Designing a minibinder against a Streptomyces AMP-binding protein

A tyrosine, able both to pack and to hydrogen-bond, stands beside a stretch of mostly nonpolar helices and strands on this AMP-binding protein from Streptomyces. The binder is an 84-residue miniprotein. Every structure and outcome described here comes from computational prediction, and none is measured.

Target sequence, possibly one domain of the protein: MEMMKVSMDCVHQIFEGQAARTPRATAVVFEGQGTAYGELNARANRLARHLVAHGVRRGETVGVLLERDTELVVAVLAVLKAGAGYTLLDPGLPVERVRAVASLAGVSRVVTLARFAGHWDGTRVRSVAVDAE

Starting binder: QHYKNHFFLLQKDDYAYFILFAEDGDDPAIYLALIDKNGKVEKIYDLNKEEDRKEVREILKKLGVEVANDDPISFVLALIQAYQ

Each candidate makes two edits to the incumbent, the best design so far, so an outcome belongs to the pair. Edits are carried forward only when a candidate becomes the incumbent.

What follows from E to L at position 66 and L to K at position 77? Predicted affinity falls sharply, and no reliable complex emerges. The binder's loop residue E66 lies against target V29, while its L77, on the second helix, nestles among target F15, A27, V28, V73 and L77. Burying a charge in that nonpolar pocket is the likelier problem.

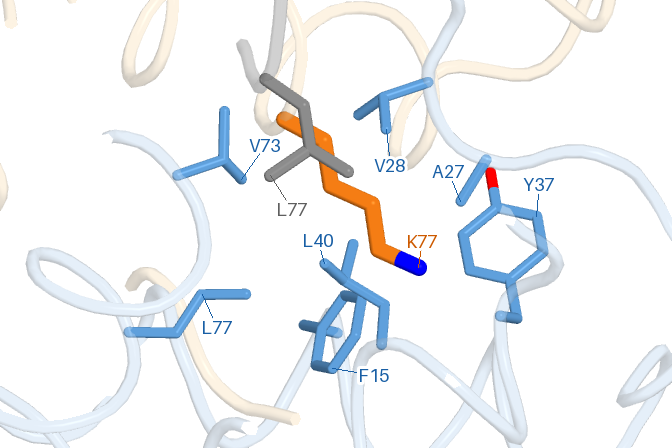
L to K at position 77, overlaid on the earlier pose near target F15, V28 and V73, with the old side chain gray, the new orange and target residues blue. The close-ups each come from a single predicted structure, whose polar contacts are dashed; the text counts only contacts that most of the models share.

How does a candidate with N to D at position 5 and I to M at position 73 fare? Predicted affinity rises, making it the incumbent. On the binder's first strand, D5 rests against target V6, which asparagine only grazed. In the second helix, M73 keeps isoleucine's contacts with target I14, F15, Q18 and Y37, and its flexibility may ease the fit. Binder S74 trades its hydrogen bond to target A27 for one from its own backbone to target Y37.

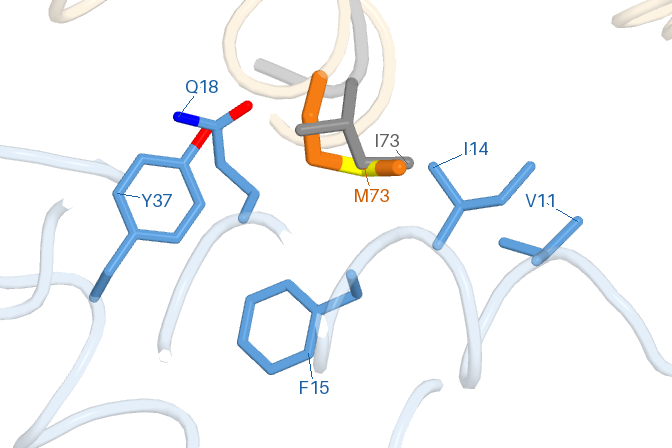
I to M at position 73, with target I14, F15, Q18 and Y37.

What about L to E at position 63 with A to Y at position 68? Predicted affinity falls. The binder's loop residue A68 fits against target T26 through V29, but tyrosine touches only V29 and the binder shifts, suggesting too little room for a ring. Position 63, in the first helix, also loses its backbone hydrogen bond to target R68.

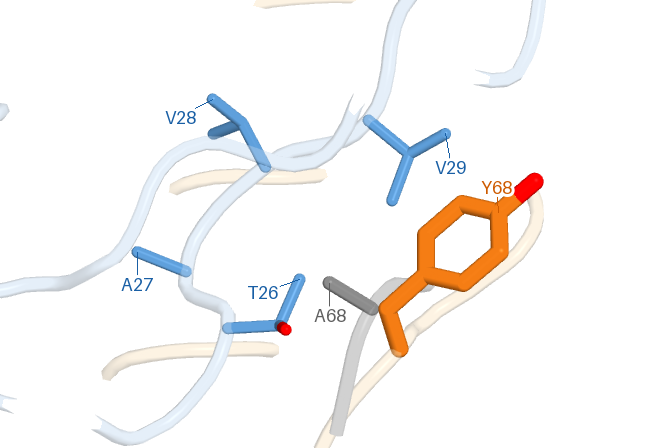
A to Y at position 68, with target T26 through V29.

Suppose the loop edits are D to T at position 71 and Q to L at position 84: what happens? The result is a large fall in predicted affinity. Binder D71 packs and hydrogen-bonds with target Y37, whereas threonine retains only the contact with target Q18. L84 settles against target R68, which glutamine only brushed. Losing the carboxylate's bond to the tyrosine plausibly outweighs that gain.

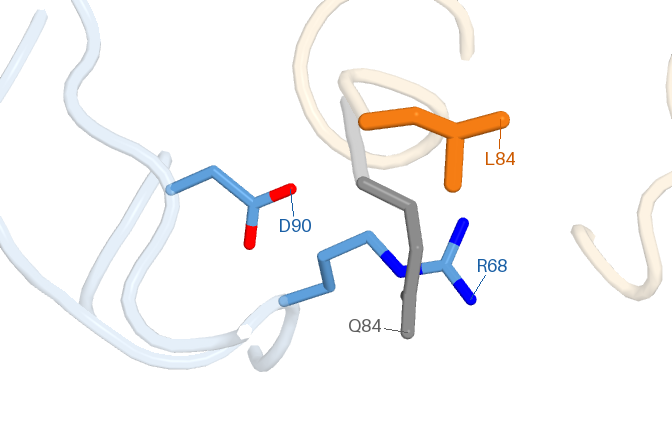
Q to L at position 84, with target R68 and D90.

Where do F to N at position 7 and M to Q at position 73 lead? Predicted affinity drops steeply, with no trustworthy pose. In this incumbent, the first strand's F7 only skims target Y86, while M73 covers target I14 and F15. Glutamine is near methionine's size, but its polar amide probably suits that greasy surface poorly.

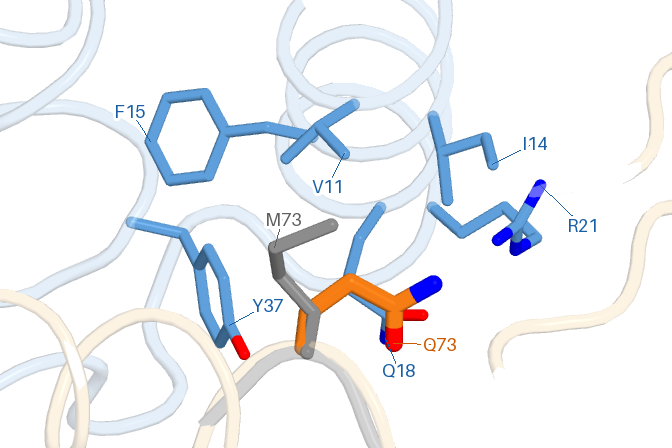
M to Q at position 73, with target I14, F15, Q18 and Y37.

What is the effect of I to V at position 30 and A to P at position 68? This candidate's predicted affinity is lower. On the binder's third strand, the shorter valine no longer reaches target I14. Proline loses alanine's contact with target A27, and the pose moves, perhaps because the ring constrains the loop.

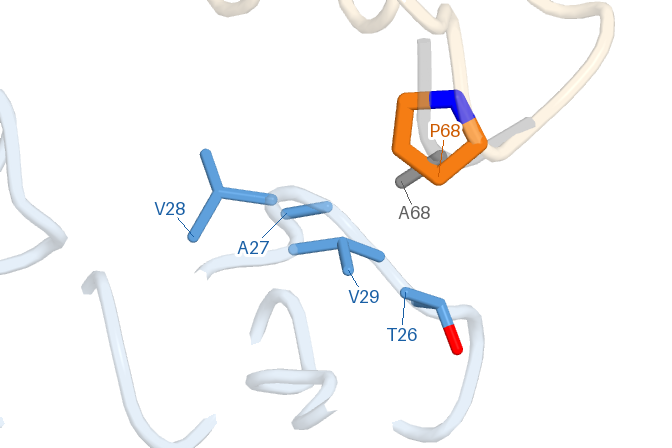
A to P at position 68, with target T26 through V29.

How do E to D at position 23 and M to H at position 73 turn out? Predicted affinity plunges, and the binder cannot be placed reliably. E23, on its second strand, has little contact with target V6 to lose. Suspicion therefore rests on histidine, a rigid polar ring replacing a pliable nonpolar chain against target I14 and F15.

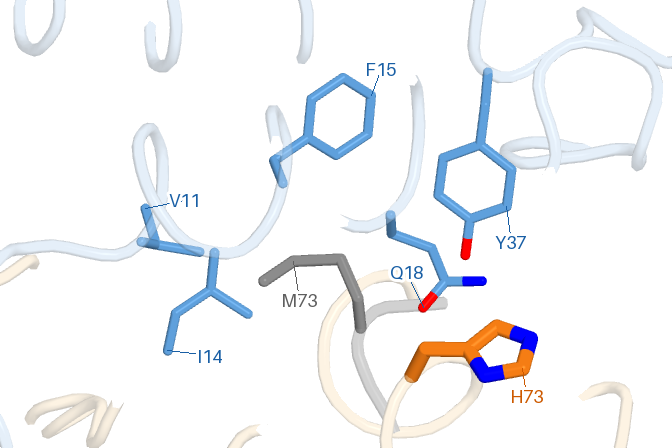
M to H at position 73, with target I14, F15, Q18 and Y37.

And L to A at position 10 with S to D at position 74? Predicted affinity declines. Strand position 10 has no consistent target contact either way. In the second helix, D74 adds a hydrogen bond to target Y37, yet binder A68 loses target V28 and V29. Aspartate may crowd this spot, or removing leucine may loosen the binder's fold.

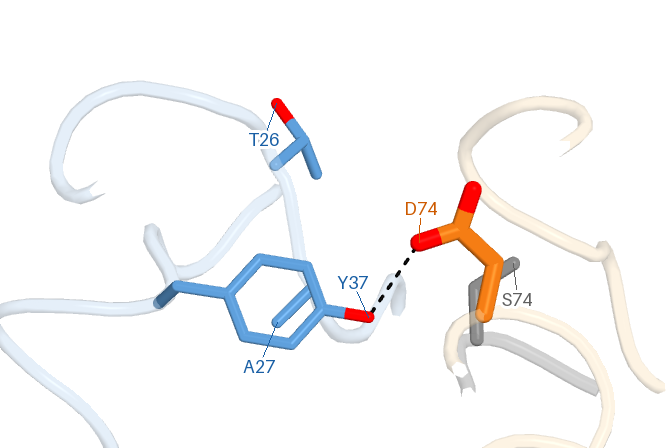
S to D at position 74, with target T26, A27 and Y37.

What comes of A to R at position 22 and M to G at position 73? Predicted affinity falls a long way, leaving no credible pose. The second strand's A22 has no stable target contact in the incumbent. Glycine removes the side chain covering target I14, F15 and Y37 and tends to weaken helices, either of which could explain the result.

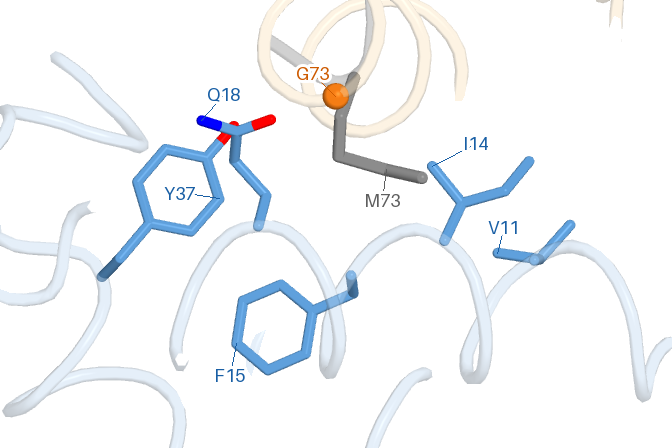
M to G at position 73, with target I14, F15 and Y37.

How does the pairing of E to Y at position 66 and Q to D at position 81 do? Down goes predicted affinity. Y66 gains packing on target V29, but the second helix loses Q81's hydrogen bond to that residue's backbone. Aspartate is shorter and lacks glutamine's donor group, which probably matters. The binder also shifts, taking its F21 off target V11 and I14.

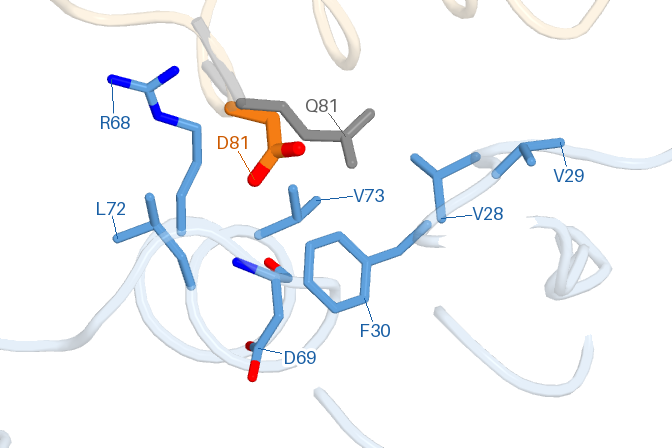
Q to D at position 81, with target V29, R68 and V73.

What if a candidate carries A to V at position 68 and S to R at position 74? Predicted affinity falls drastically, and no dependable pose remains. Binder A68 sits against target T26 through V29, and binder S74 beside target Y37. Both edits enlarge small residues at close quarters, so crowding is a reasonable inference.

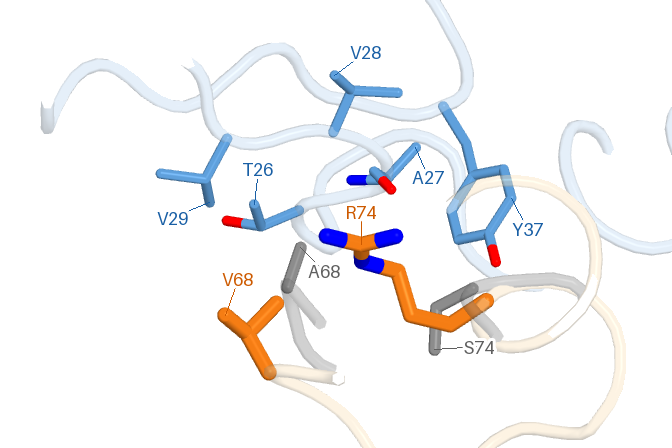
A to V at position 68 and S to R at position 74, with target T26 through V29 and Y37.

What do the loop edits Y to F at position 3 and D to M at position 24 bring? Predicted affinity holds about level, and the incumbent stays. Position 3 has no lasting contact before or after. Binder position 24 exchanges target M1 for C10 and I14, but the pose moves and binder F21 leaves target V11 and I14. The gains and losses may cancel.

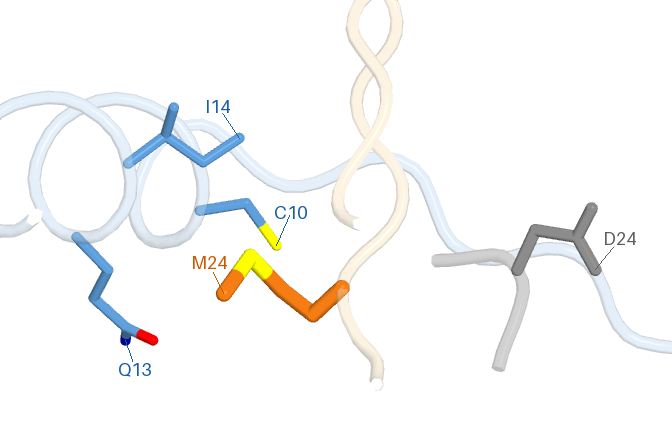
D to M at position 24, with target C10 and I14 and the old binder overlaid on the new pose.

What happens with H to N at position 2 and D to E at position 27, both in loops? Predicted affinity rises, and this candidate becomes the incumbent. Binder N2 only brushes target M1, and position 27 remains without a firm contact. Binder D5 gains a hydrogen bond to the backbone of target V6, which may help, but the edited residues' own contacts do not explain the outcome.

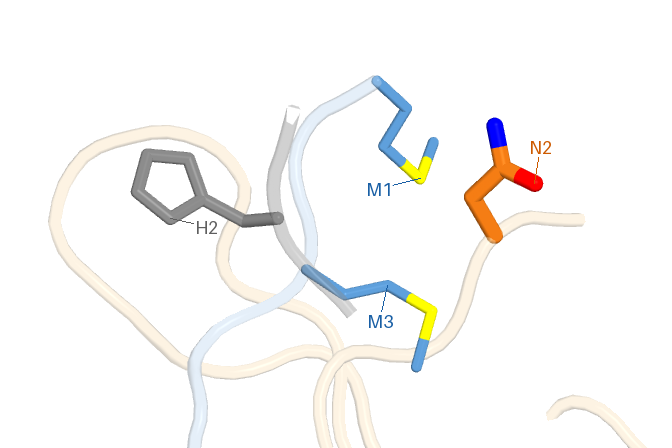
H to N at position 2, with target M1 and M3 and the old binder overlaid on the new pose.

How does F to A at position 21 go with L to E at position 63? The pair lowers predicted affinity. The second strand's F21 covers target C10, V11 and I14, whereas alanine, in a shifted pose, makes only a backbone hydrogen bond with target S7. E63 keeps the backbone bond to target R68, so lost aromatic packing seems the likelier cause.

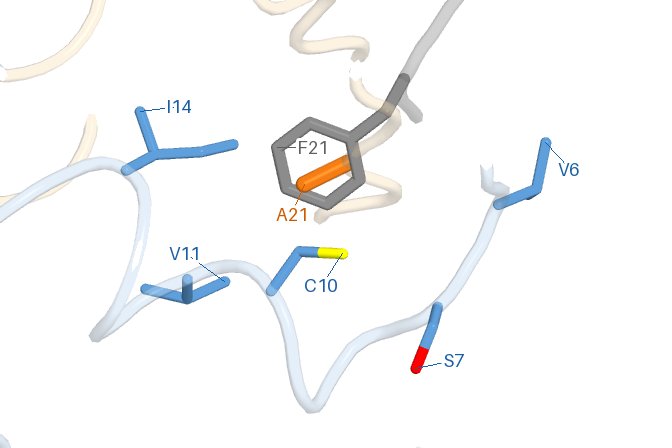
F to A at position 21, with target S7, C10, V11 and I14.

What about A to I at position 22, again with L to E at position 63? Predicted affinity falls. Binder I22 gains only a glancing contact with target M3, E63 loses the bond to target R68, and the shifted binder's F7 leaves target V11 and L80. Every candidate with E63 has lost ground, though always with another edit present.

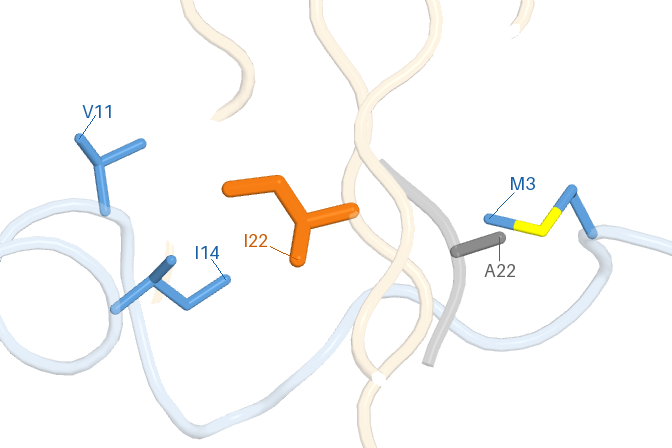
A to I at position 22, with target M3, V11 and I14 and the old binder overlaid on the new pose.

Where do L to Y at position 63 and Y to L at position 83 leave the design? Its predicted affinity is reduced. Y63 preserves the backbone bond to target R68. The binder's loop residue Y83 lies along target L88, L89 and D90 and hydrogen-bonds to L88's backbone, while leucine merely grazes L88. Both ring and hydroxyl appear useful here.

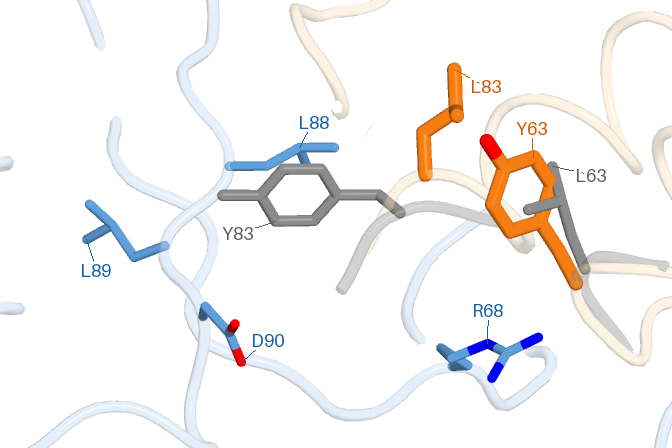
Y to L at position 83 and L to Y at position 63, with target R68, L88, L89 and D90.

What results from K to H at position 4 and D to P at position 71? A fall in predicted affinity follows. On the first strand, histidine gives up lysine's packing on target M4. Proline, like threonine earlier, keeps target Q18 but loses target Y37, again suggesting that aspartate's hydrogen bond matters.

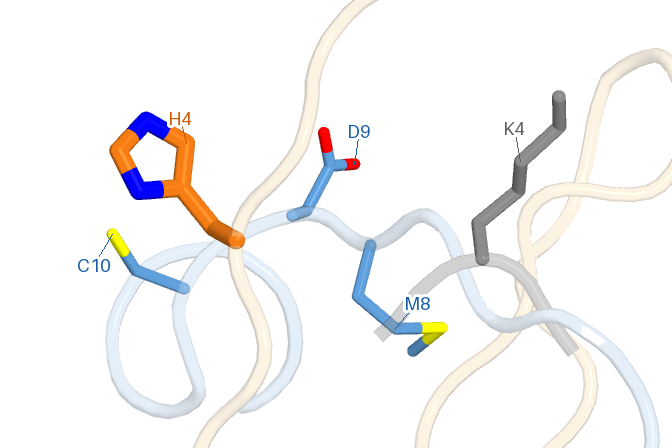
K to H at position 4, with target M8, D9 and C10 and the old binder overlaid on the new pose.

How does a candidate with Q to V at position 1 and I to W at position 30 compare? Predicted affinity falls heavily. The binder's first residue loses a faint contact with target M1. W30 packs against target V11 and I14, where isoleucine now hardly reaches, but binder F7 loses target L80 and Y86. The bulky ring may displace more useful packing than it adds.

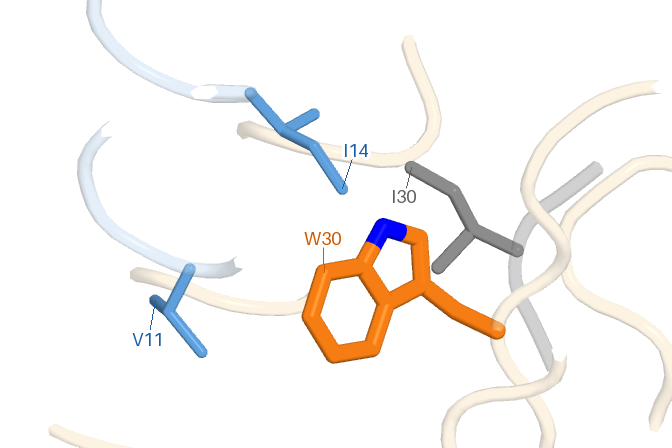
I to W at position 30, with target V11 and I14.

What do F to H at position 7 and S to E at position 74 produce? Predicted affinity collapses, with no convincing pose. In this incumbent, binder F7 sits among target M8, V11, L80 and Y86, a largely nonpolar setting that probably disfavors histidine. Glutamate, like aspartate and arginine before it, may also be too large beside target Y37.

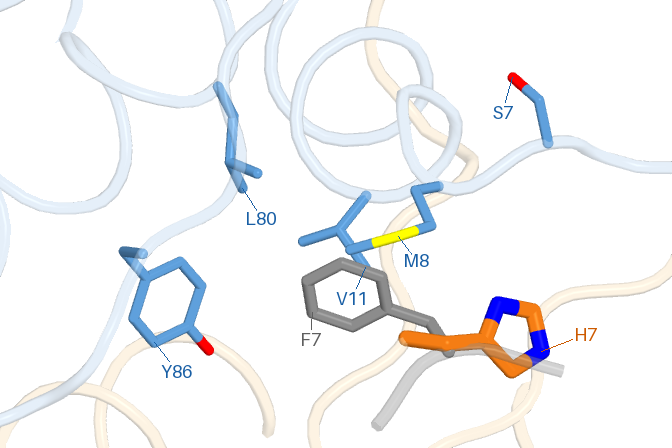
F to H at position 7, overlaid on the earlier pose near target M8, V11, L80 and Y86.

The best design overall carries N2, D5, E27 and M73, with a confidently modelled interface and higher predicted affinity than the start.

Final binder: QNYKDHFFLLQKDDYAYFILFAEDGDEPAIYLALIDKNGKVEKIYDLNKEEDRKEVREILKKLGVEVANDDPMSFVLALIQAYQ

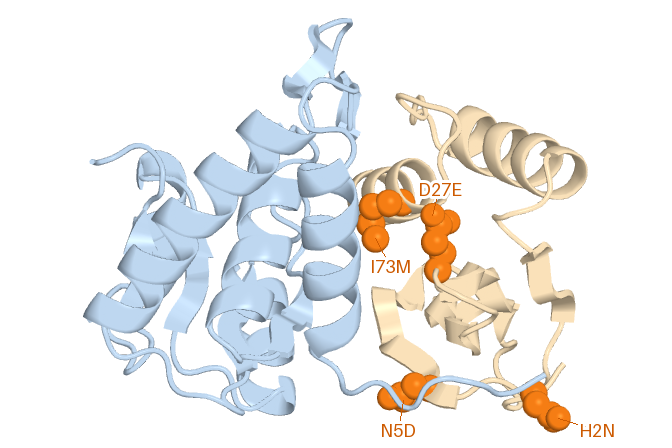
The final complex, with the target pale blue, the binder pale orange and side chains that differ from the start as orange spheres.

The predictions favor a nonpolar face on the binder's second helix: methionine at 73, or possibly isoleucine, against target I14 and F15, and leucine at 77 in the neighboring pocket. I80 extends this face over target L72, V73 and V76, though it is never varied. Phenylalanines at binder positions 7 and 21 supply further packing around target V11.

Around that core, they favor binder D71 bonding to target Y37, Q81 to the backbone of target V29, and Y83 to the backbone of target L88. Small residues appear to suit binder positions 68 and 74. With the caution that all edits come in pairs, the predictions argue against polar or charged groups in the core, glycine at 73, larger residues at 68 and 74, and bulky additions that displace existing contacts.